Q: The target is a type II toxin-antitoxin system RelE/ParE family toxin from Alteromonadaceae: MLPIHIQVKAKDDLKKILMHSVEEWGLERAERYYDDLTAGIASIADNPQIGFARDDIKAGYRQLAVEKHAVFYRVTKSKIHIIRILHERMLKSGHL

The starting antibody Fv is: VH: EVQLVESGGGLVQPGGSLRLSCAASGFTLSNYDIHWVRQAPGKGLEWVGLIDQSLGGIIYDPKFQDRATISADNSKNTAYLQMNSLRAEDTAVYYCAREDNDPLIYWGQGTLVTVSS VL: DIQMTQSPSSLSASVGDRVTITCRASRDIDDVLNWYQQKPGKAPKVLIYYADDLEEGVPSRFSGSGSGTDYTLTISSLQPEDFATYYCLQIEDLPLTFGQGTKVEIK

Backbone model:
């Protein structure tokens, strides 16, 4: 299985998601969401082609819905790179 | 082929503002992350922030969050760094750099900002 | 923030010498580290990415090694064109942070 590398922008996305979730839902619920989200991201290693192609954004990009977020990633020979983790509403608003 | 050219530097008084430009050629700006990095005279390199137009987002080093604005104009293929409330310690050469799967791969040659009364 | 401590801050060496520069991260950065060369009046140039991957066109006398918190750039046989300042950069977490730099001077 290819290792998953969470790129710096995606790490920042995760930190903001956790902070926002704690403020909105409290710690216990936010931690459960975070765990579900990161577990869903980790599962991409089992099937790297599970997301749909987003070459319209950049060649080789794929998108997968995980919980309430869209996970953008690409697969190289050596790694699966998690590029961004954006709330599904951000995709609808055109704030990509 | 890939080129980045910074401009807009110069002498500015403390408390002033300045907007730096990063003109890109050989690639479409909106498809790549653009970073800003600065270097005070005789000192090391310091990351300021980035703009990601592909998936959206602007991220700053917290030190600059209140005073810096990164933006872009795709019709001019140019990224910008606006710095406000300038201080003497903001005197530096400012670089823009493009990612190529890793940050900071293609660099411009820099533009000097001098903050002096 | 991840702090990068680079050493030495400067060194003097002769052509043909083996030169070693180190960076220590304040926490594990999982090999997500680049090395840059900067000559006076010029922008930095990437030499090595991901700790040990040599950029195309960079001479094979340059090599990177290390893991966890400790990383090393080695120049196996110093050449006249290698006199420059060298920086490491961690890309494991934001903000991106550089080492302080190592100036390599000719003896």
């Amino acid at each position: 299985m290819l290792p998953i590398h969470i790129q710096v922008k995606a790490k920042d996305d995760l930190k903001k998601i956790l902070m926002h979730s704690v403020e909105e839902w409290g710690l216990e619920r936010a931690e459960r969401y975070y765990d579900d989200l990161t577990a869903g991201i980790a599962s991409i290693a089992d099937n790297p082609q599970i997301g749909f192609a987003r070459d319209d954004i950049k060649a080789g990009y794929r998108q997968l819905a995980v919980e309430k977020h869209a996970v953008f990633y690409r697969v190289t020979k050596s790694k699966i790179h998690i590029i961004r983790i954006l709330h599904e509403r951000m995709l609808k608003s055109g704030h990509l | 082929e890939v080129q980045l050219v910074e401009s807009g530097g110069g002498l500015v008084q403390p408390g002033g503002s300045l907007r730096l430009s990063c003109a890109a050629s050989g690639f479409t700006l909106s498809n790549y992350d653009i970073h800003w990095v600065r270097q005070a005279p005789g000192k090391g390199l310091e990351w300021v922030g980035l703009i990601d137009q592909s998936l959206g987002g602007i991220i700053y080093d917290p030190k600059f969050q209140d005073r810096a604005t990164i933006s872009a104009d795709n019709s001019k293929n140019t990224a910008y760094l606006q710095m406000n409330s300038l201080r003497a310690e903001d005197t530096a050469v400012y670089y823009c750099a493009r990612e190529d799967n890793d940050p900071l791969i293609y660099w411009g040659q820099g533009t000097l900002v001098t903050v002096s009364s | 923030d991840i702090q990068m401590t680079q050493s030495p801050s400067s060194l003097s060496a002769s052509v043909g010498d083996r030169v070693t520069i180190t960076c220590r991260a304040s926490r594990d950065i999982d090999d997500v580290l680049n090395w840059y060369q900067q000559k006076p009046g010029k922008a930095p140039k990437v030499l090595i990415y991901y700790a040990d991957d040599l950029e195309e066109g960079v001479p094979s006398r340059f090599s990177g090694s290390g893991s966890g918190t400790d990383y090393t750039l080695t120049i196996s046989s110093l050449q006249p064109e290698d006199f420059a300042t060298y920086y490491c950069l961690q890309i494991e977490d934001l903000p991106l942070t550089f080492g302080q730099g190592t100036k390599v001077e000719i003896k």

A: Every structure and outcome here is a computed prediction, plausible but unverified by measurement.

Q: Numbering each chain sequentially, VH Leu55 rests against target Ile57, Tyr61, Phe72 and Arg84, and the VH Gly56 backbone hydrogen-bonds to that arginine. Could VH Leu55→Val with VH Gly56→Trp give a tighter hold?

A: No, the predicted hold is far looser, with no reliable pose. Valine may underfill the hydrophobic patch, or tryptophan may crowd the loop. The starting design remains the baseline.

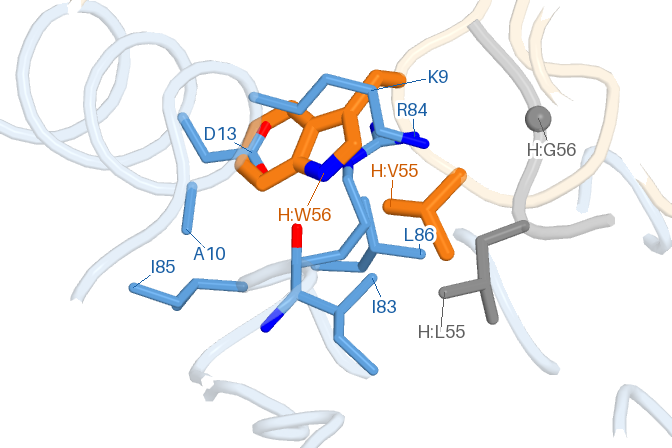
VH Leu55→Val and Gly56→Trp are laid onto the earlier pose near target Lys9 and Arg84, with old side chains gray, new ones orange and target residues blue. Throughout, dashed lines are the polar contacts of just the one model drawn; the text follows the consensus of the predictions, so the two can differ.

Q: VH Asn101 lies against target Arg74 and hydrogen-bonds to it, while VL Ile91 grazes target Val8. True or false: with VH Asn101→Asp and VL Ile91→Leu, the antibody no longer binds as well as the baseline.

A: False; it is predicted to bind better, and both substitutions carry forward. VH Asp101 forms a salt bridge with target Arg74, VL Leu91 still only grazes the valine, and VL Tyr50 gains packing against target His5. The charge pair is the likeliest reason, though neither substitution is tested alone.

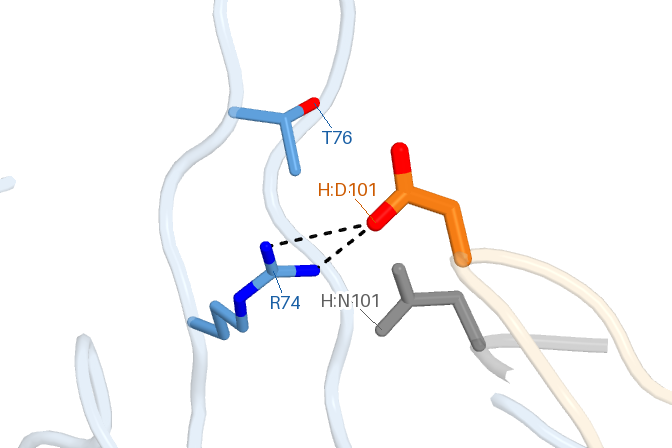
VH Asn101→Asp is shown with target Arg74 and Thr76.

Q: VL Val32 sits against target His5. Would VL Val32→Asn likely compromise the hold?

A: Unlikely; the modelled hold tightens, making this the baseline. The asparagine only brushes target His5 and Lys11. VL Glu92 trades its backbone hydrogen bond to that lysine for packing, and VL Tyr50 loses packing against target His81. A polar residue may suit these surroundings, but the contacts don't clearly explain the gain.

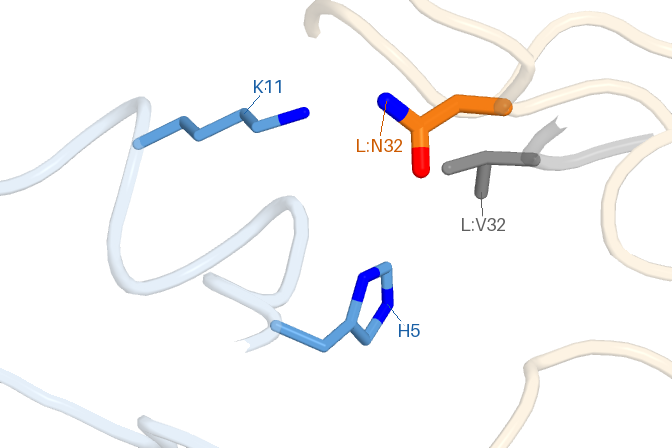
VL Val32→Asn is shown with target His5 and Lys11.

Q: VH Tyr32 leans on target Lys58, and VH Ser54 skims target Ile57 and Tyr61. Could VH Tyr32→Arg with VH Ser54→Gly tighten the hold?

A: No, a far looser hold is expected, and the antibody can't be placed with confidence. Arginine may repel the lysine, while glycine may make CDR-H2 too flexible.

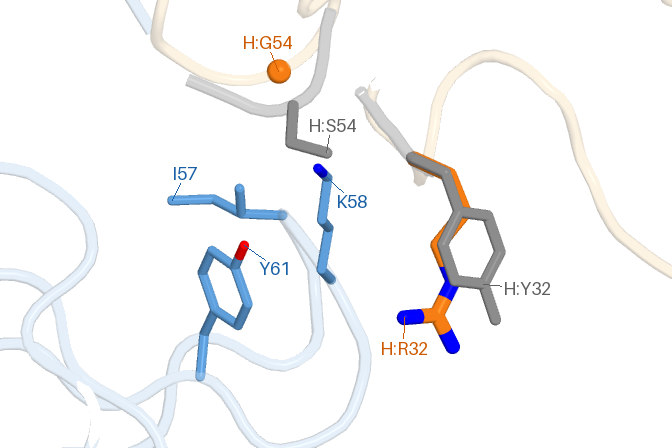
VH Tyr32→Arg and Ser54→Gly appear with target Ile57, Lys58 and Tyr61.

Q: VH Leu55 now nestles among target Ile57, Tyr61, Phe72, Ile83, Arg84 and Leu96, and VL Leu91 grazes target Val8. True or false: with VH Leu55→Val and VL Leu91→Ser, binding falls below the baseline.

A: True, predicted binding is much weaker, with no dependable pose. Both variants carrying VH Val55 fare badly, suggesting that valine is too short for this patch, although each includes a second substitution.

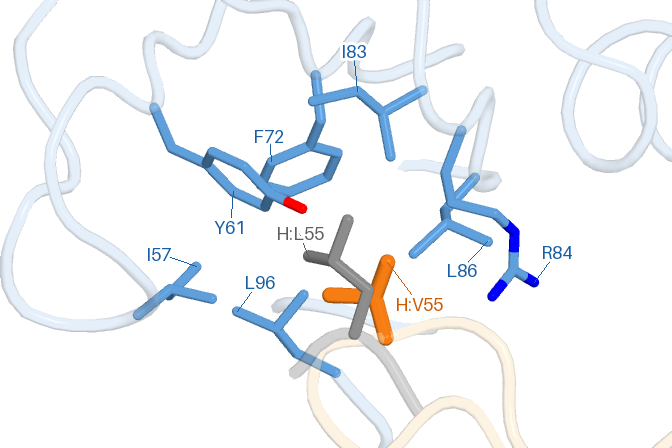
VH Leu55→Val is laid onto the earlier pose beside target Ile57, Tyr61, Phe72 and Arg84.

Q: VL Glu92, in CDR-L3, lies along target Lys11 and forms a salt bridge with it. Would VL Glu92→Ile likely compromise the hold?

A: Yes, severely, according to the prediction. Isoleucine makes only glancing contact with target Val8 and Lys11. It cannot pair with the charge of this helix lysine, which probably explains the loss.

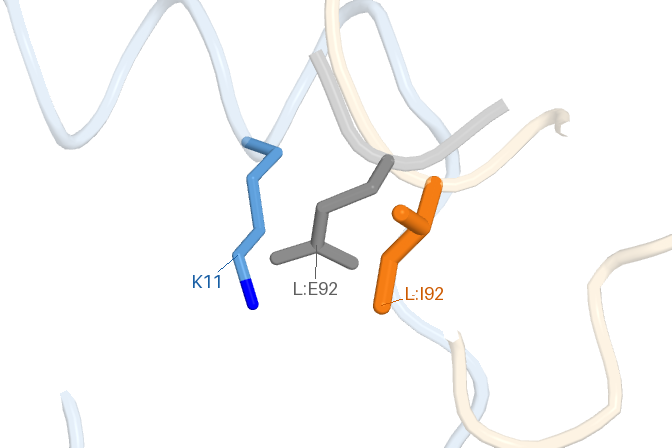
VL Glu92→Ile is shown with target Lys11.

Q: The VH Asn31 backbone hydrogen-bonds to target Lys58, and VL Asp93 forms a salt bridge with target Lys15. Could VH Asn31→Trp with VL Asp93→Trp give a firmer hold?

A: No, the computed hold is far looser. Both interactions disappear, with VH Trp31 merely brushing target Ile57 and Lys58, and VL Trp93 skimming target Val8. The large rings apparently find no pocket to make up for them.

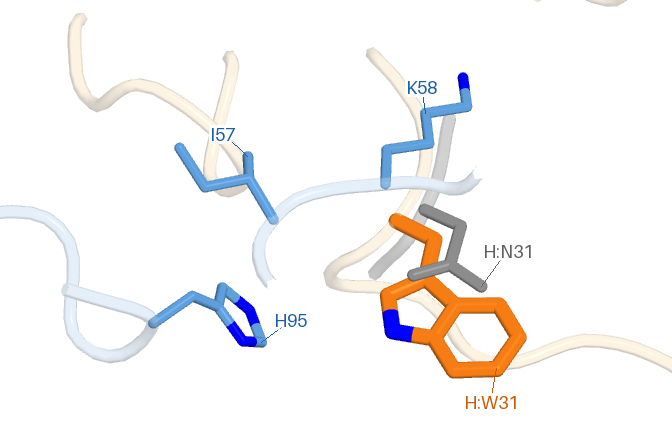
VH Asn31→Trp appears with target Ile57, Lys58 and His95.

Q: VH Asp33 packs and pairs its charge with target Lys9, while VL Leu94 rests on target Val8 and Asp12. True or false: with VH Asp33→Glu and VL Leu94→Arg, the antibody no longer binds as well.

A: True, it is predicted to bind far less well. The pose shifts, with VL Arg94 pairing with target Asp12 and VH Glu33 sitting unfavorably near that same acid. New contacts form, including a salt bridge from VH Glu99 to target Lys9. However, VH Asp52 loses its bridges to target Lys9 and Arg84, and VH Asn31 its bond to target Lys58. The disruption seems to outweigh the gains.

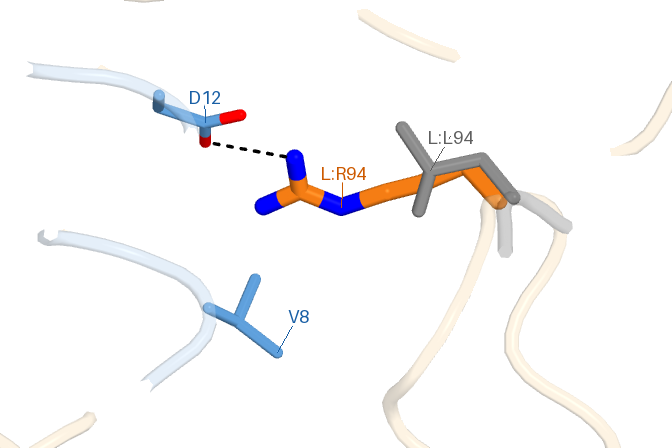
VL Leu94→Arg appears with target Val8 and Asp12, with the old binder laid onto the new pose.

Q: VL Asn32 lightly touches target His5 and Lys11, and VL Tyr50 packs against that histidine. Would VL Asn32→Arg with VL Tyr50→Glu likely weaken the hold?

A: Yes, the modelled hold weakens. VL Arg32 packs against target His5 and hydrogen-bonds to the target Ile6 backbone, while VL Glu50 pairs with target Lys79. But the arginine also approaches target Lys11, and that repulsion, plus the lost aromatic packing, may cost more than the new contacts return.

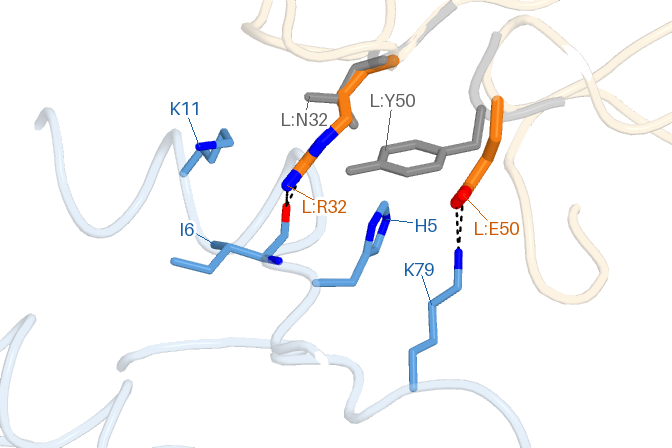
VL Asn32→Arg and Tyr50→Glu appear with target His5, Ile6, Lys11 and Lys79.

Q: VH Leu50 lies against target Lys9. Could VH Leu50→Thr tighten the hold?

A: No, it is expected to loosen greatly. Threonine makes no consistent target contact, and VH Asp33 also stops packing against the lysine. Leucine probably braces the lysine's hydrocarbon stem, positioning its charged tip among the antibody's acids.

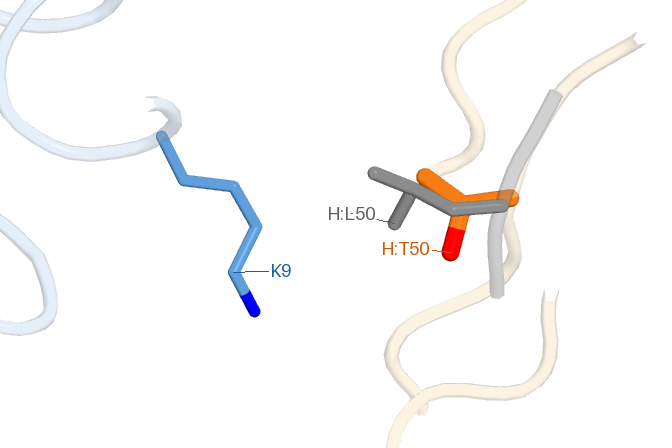
VH Leu50→Thr is shown with target Lys9.

Q: VH Leu55 occupies the patch around target Tyr61 and Phe72. True or false: with VH Leu55→Phe, binding falls short of the baseline.

A: False; predicted binding is about the same, so the baseline keeps leucine. Phenylalanine retains the existing contacts and reaches target Leu86, while VL Asp53 gains a salt bridge with target Lys79. The patch seems to accept a larger hydrophobic residue without rewarding it.

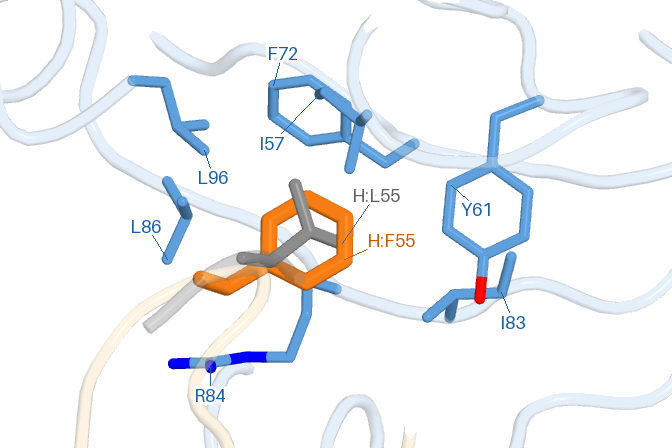
VH Leu55→Phe appears with target Ile57, Tyr61, Phe72 and Leu86.

Q: VH Asp52 forms salt bridges with target Lys9 and Arg84, and VL Leu96 sits against target Val8. Would VH Asp52→Val with VL Leu96→Trp likely compromise the hold?

A: Yes, the prediction is far worse, and no trustworthy pose emerges. Valine removes an acid between two positive charges, and tryptophan may be too bulky against the target helix. Either could be responsible.

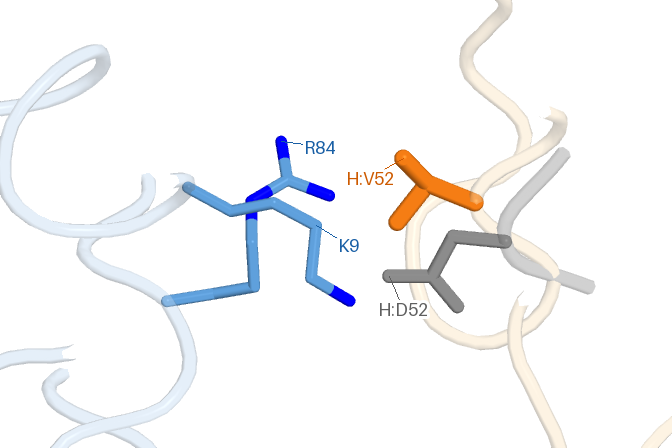
VH Asp52→Val is laid onto the earlier pose beside target Lys9 and Arg84.

Q: The VH Gly56 backbone bonds to target Arg84, and VL Asp93 pairs with target Lys15. Could VH Gly56→Pro with VL Asp93→Ser give a tighter hold?

A: No, the computed hold stays similar, and neither is kept. VH Pro56 meets target His95, while VL Ser93 gives up the salt bridge and only skims target Val8 and Lys15. VH Leu55 takes over the backbone bond to target Arg84 and reaches target Leu86, so gains and losses may cancel.

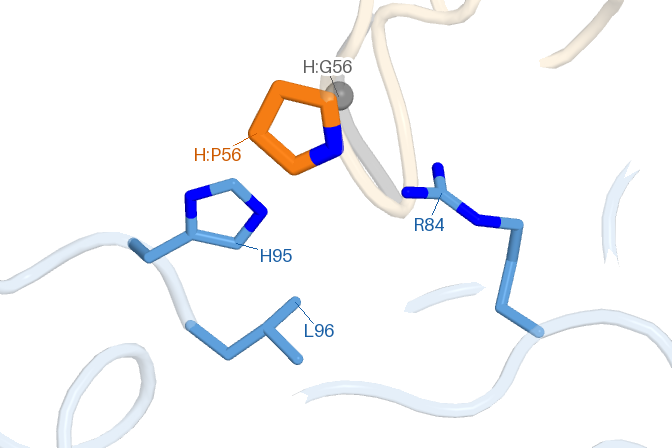
VH Gly56→Pro appears with target Arg84, His95 and Leu96.

Q: VH Ser54 skims target Ile57 and Tyr61, and VL Asp93 still pairs with target Lys15. True or false: with VH Ser54→Ala and VL Asp93→Ser, the antibody binds less well than the baseline.

A: False; it is predicted to bind better and becomes the baseline. VH Ala54 brushes target Ile57 and Leu96, VL Ser93 grazes target Val8, and VH Leu55 loses packing against target Ile83. Alanine may suit the hydrophobic surroundings, and the lost salt bridge appears dispensable, but the contacts don't explain the improvement.

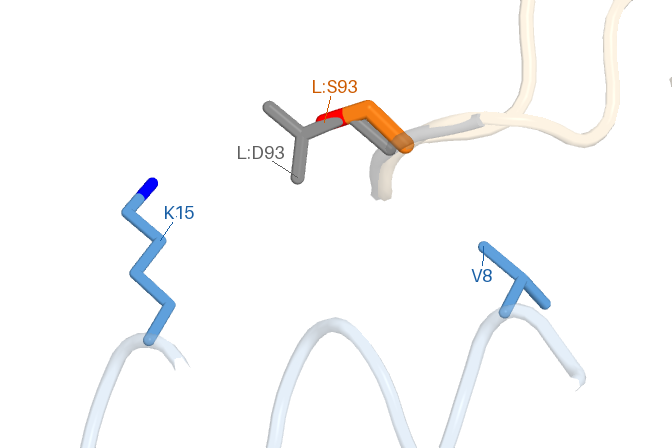
VL Asp93→Ser is shown with target Val8 and Lys15.

Q: VH Leu55 contacts target Ile57, Tyr61, Phe72, Arg84 and Leu96, while VH Ile105 has no lasting target contact. Would VH Leu55→Phe with VH Ile105→Asp likely compromise the hold?

A: Yes, the predicted hold weakens. Phenylalanine adds target Ile83 and Leu86, and VL Asp53 again pairs with target Lys79. VH Asp105 finds no steady target partner, and VH Glu99 loses its salt bridge to target Lys58. Since phenylalanine alone is neutral on the previous baseline, the aspartate may be unsettling CDR-H3.

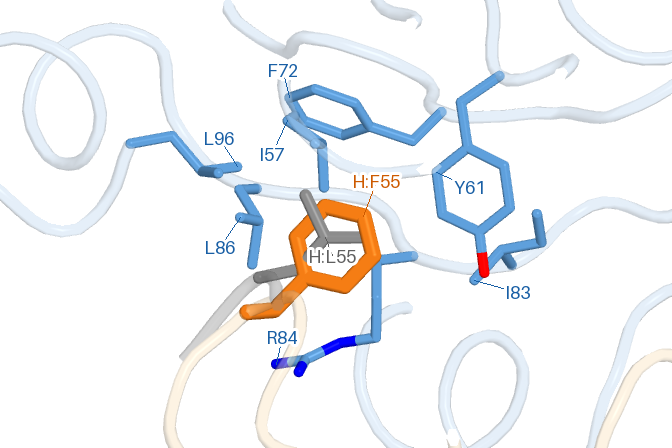
VH Leu55→Phe appears with target Tyr61, Phe72, Ile83 and Leu86.

Q: Which design is best overall?

A: The one combining VH Ser54→Ala and Asn101→Asp with VL Val32→Asn, Ile91→Leu and Asp93→Ser, predicted to bind far better than the start: VH: EVQLVESGGGLVQPGGSLRLSCAASGFTLSNYDIHWVRQAPGKGLEWVGLIDQALGGIIYDPKFQDRATISADNSKNTAYLQMNSLRAEDTAVYYCAREDDDPLIYWGQGTLVTVSS VL: DIQMTQSPSSLSASVGDRVTITCRASRDIDDNLNWYQQKPGKAPKVLIYYADDLEEGVPSRFSGSGSGTDYTLTISSLQPEDFATYYCLQLESLPLTFGQGTKVEIK

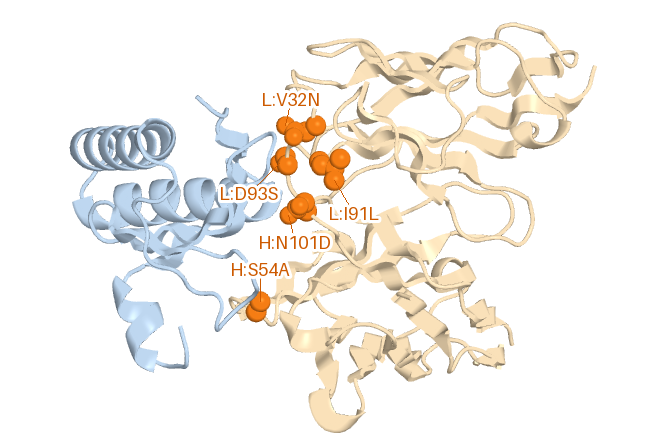
The final complex shows the target in pale blue and the binder in pale orange, with side chains that differ from the start as orange spheres.

Q: What does this target want from a binder?

A: The predictions favor acids facing its positive charges: VH Asp33 and Asp52 at target Lys9, VH Asp52 also at target Arg84, VH Glu99 at target Lys58, VH Asp101 at target Arg74, and VL Glu92 at target Lys11.

They also favor hydrophobic support, with leucine or phenylalanine at VH position 55 covering the patch around target Phe72. VH Leu50 and Tyr32 lie along target Lys9 and Lys58 respectively, VL Leu94 and Leu96 meet target Val8, and VL Tyr50 meets target His5. Small, uncharged residues suffice at VH position 54 and VL positions 32 and 93.

They argue against shortening the central leucines, replacing key acids with hydrophobic residues, bringing like charges together or adding tryptophan at the positions tried, though much of that evidence comes from paired substitutions.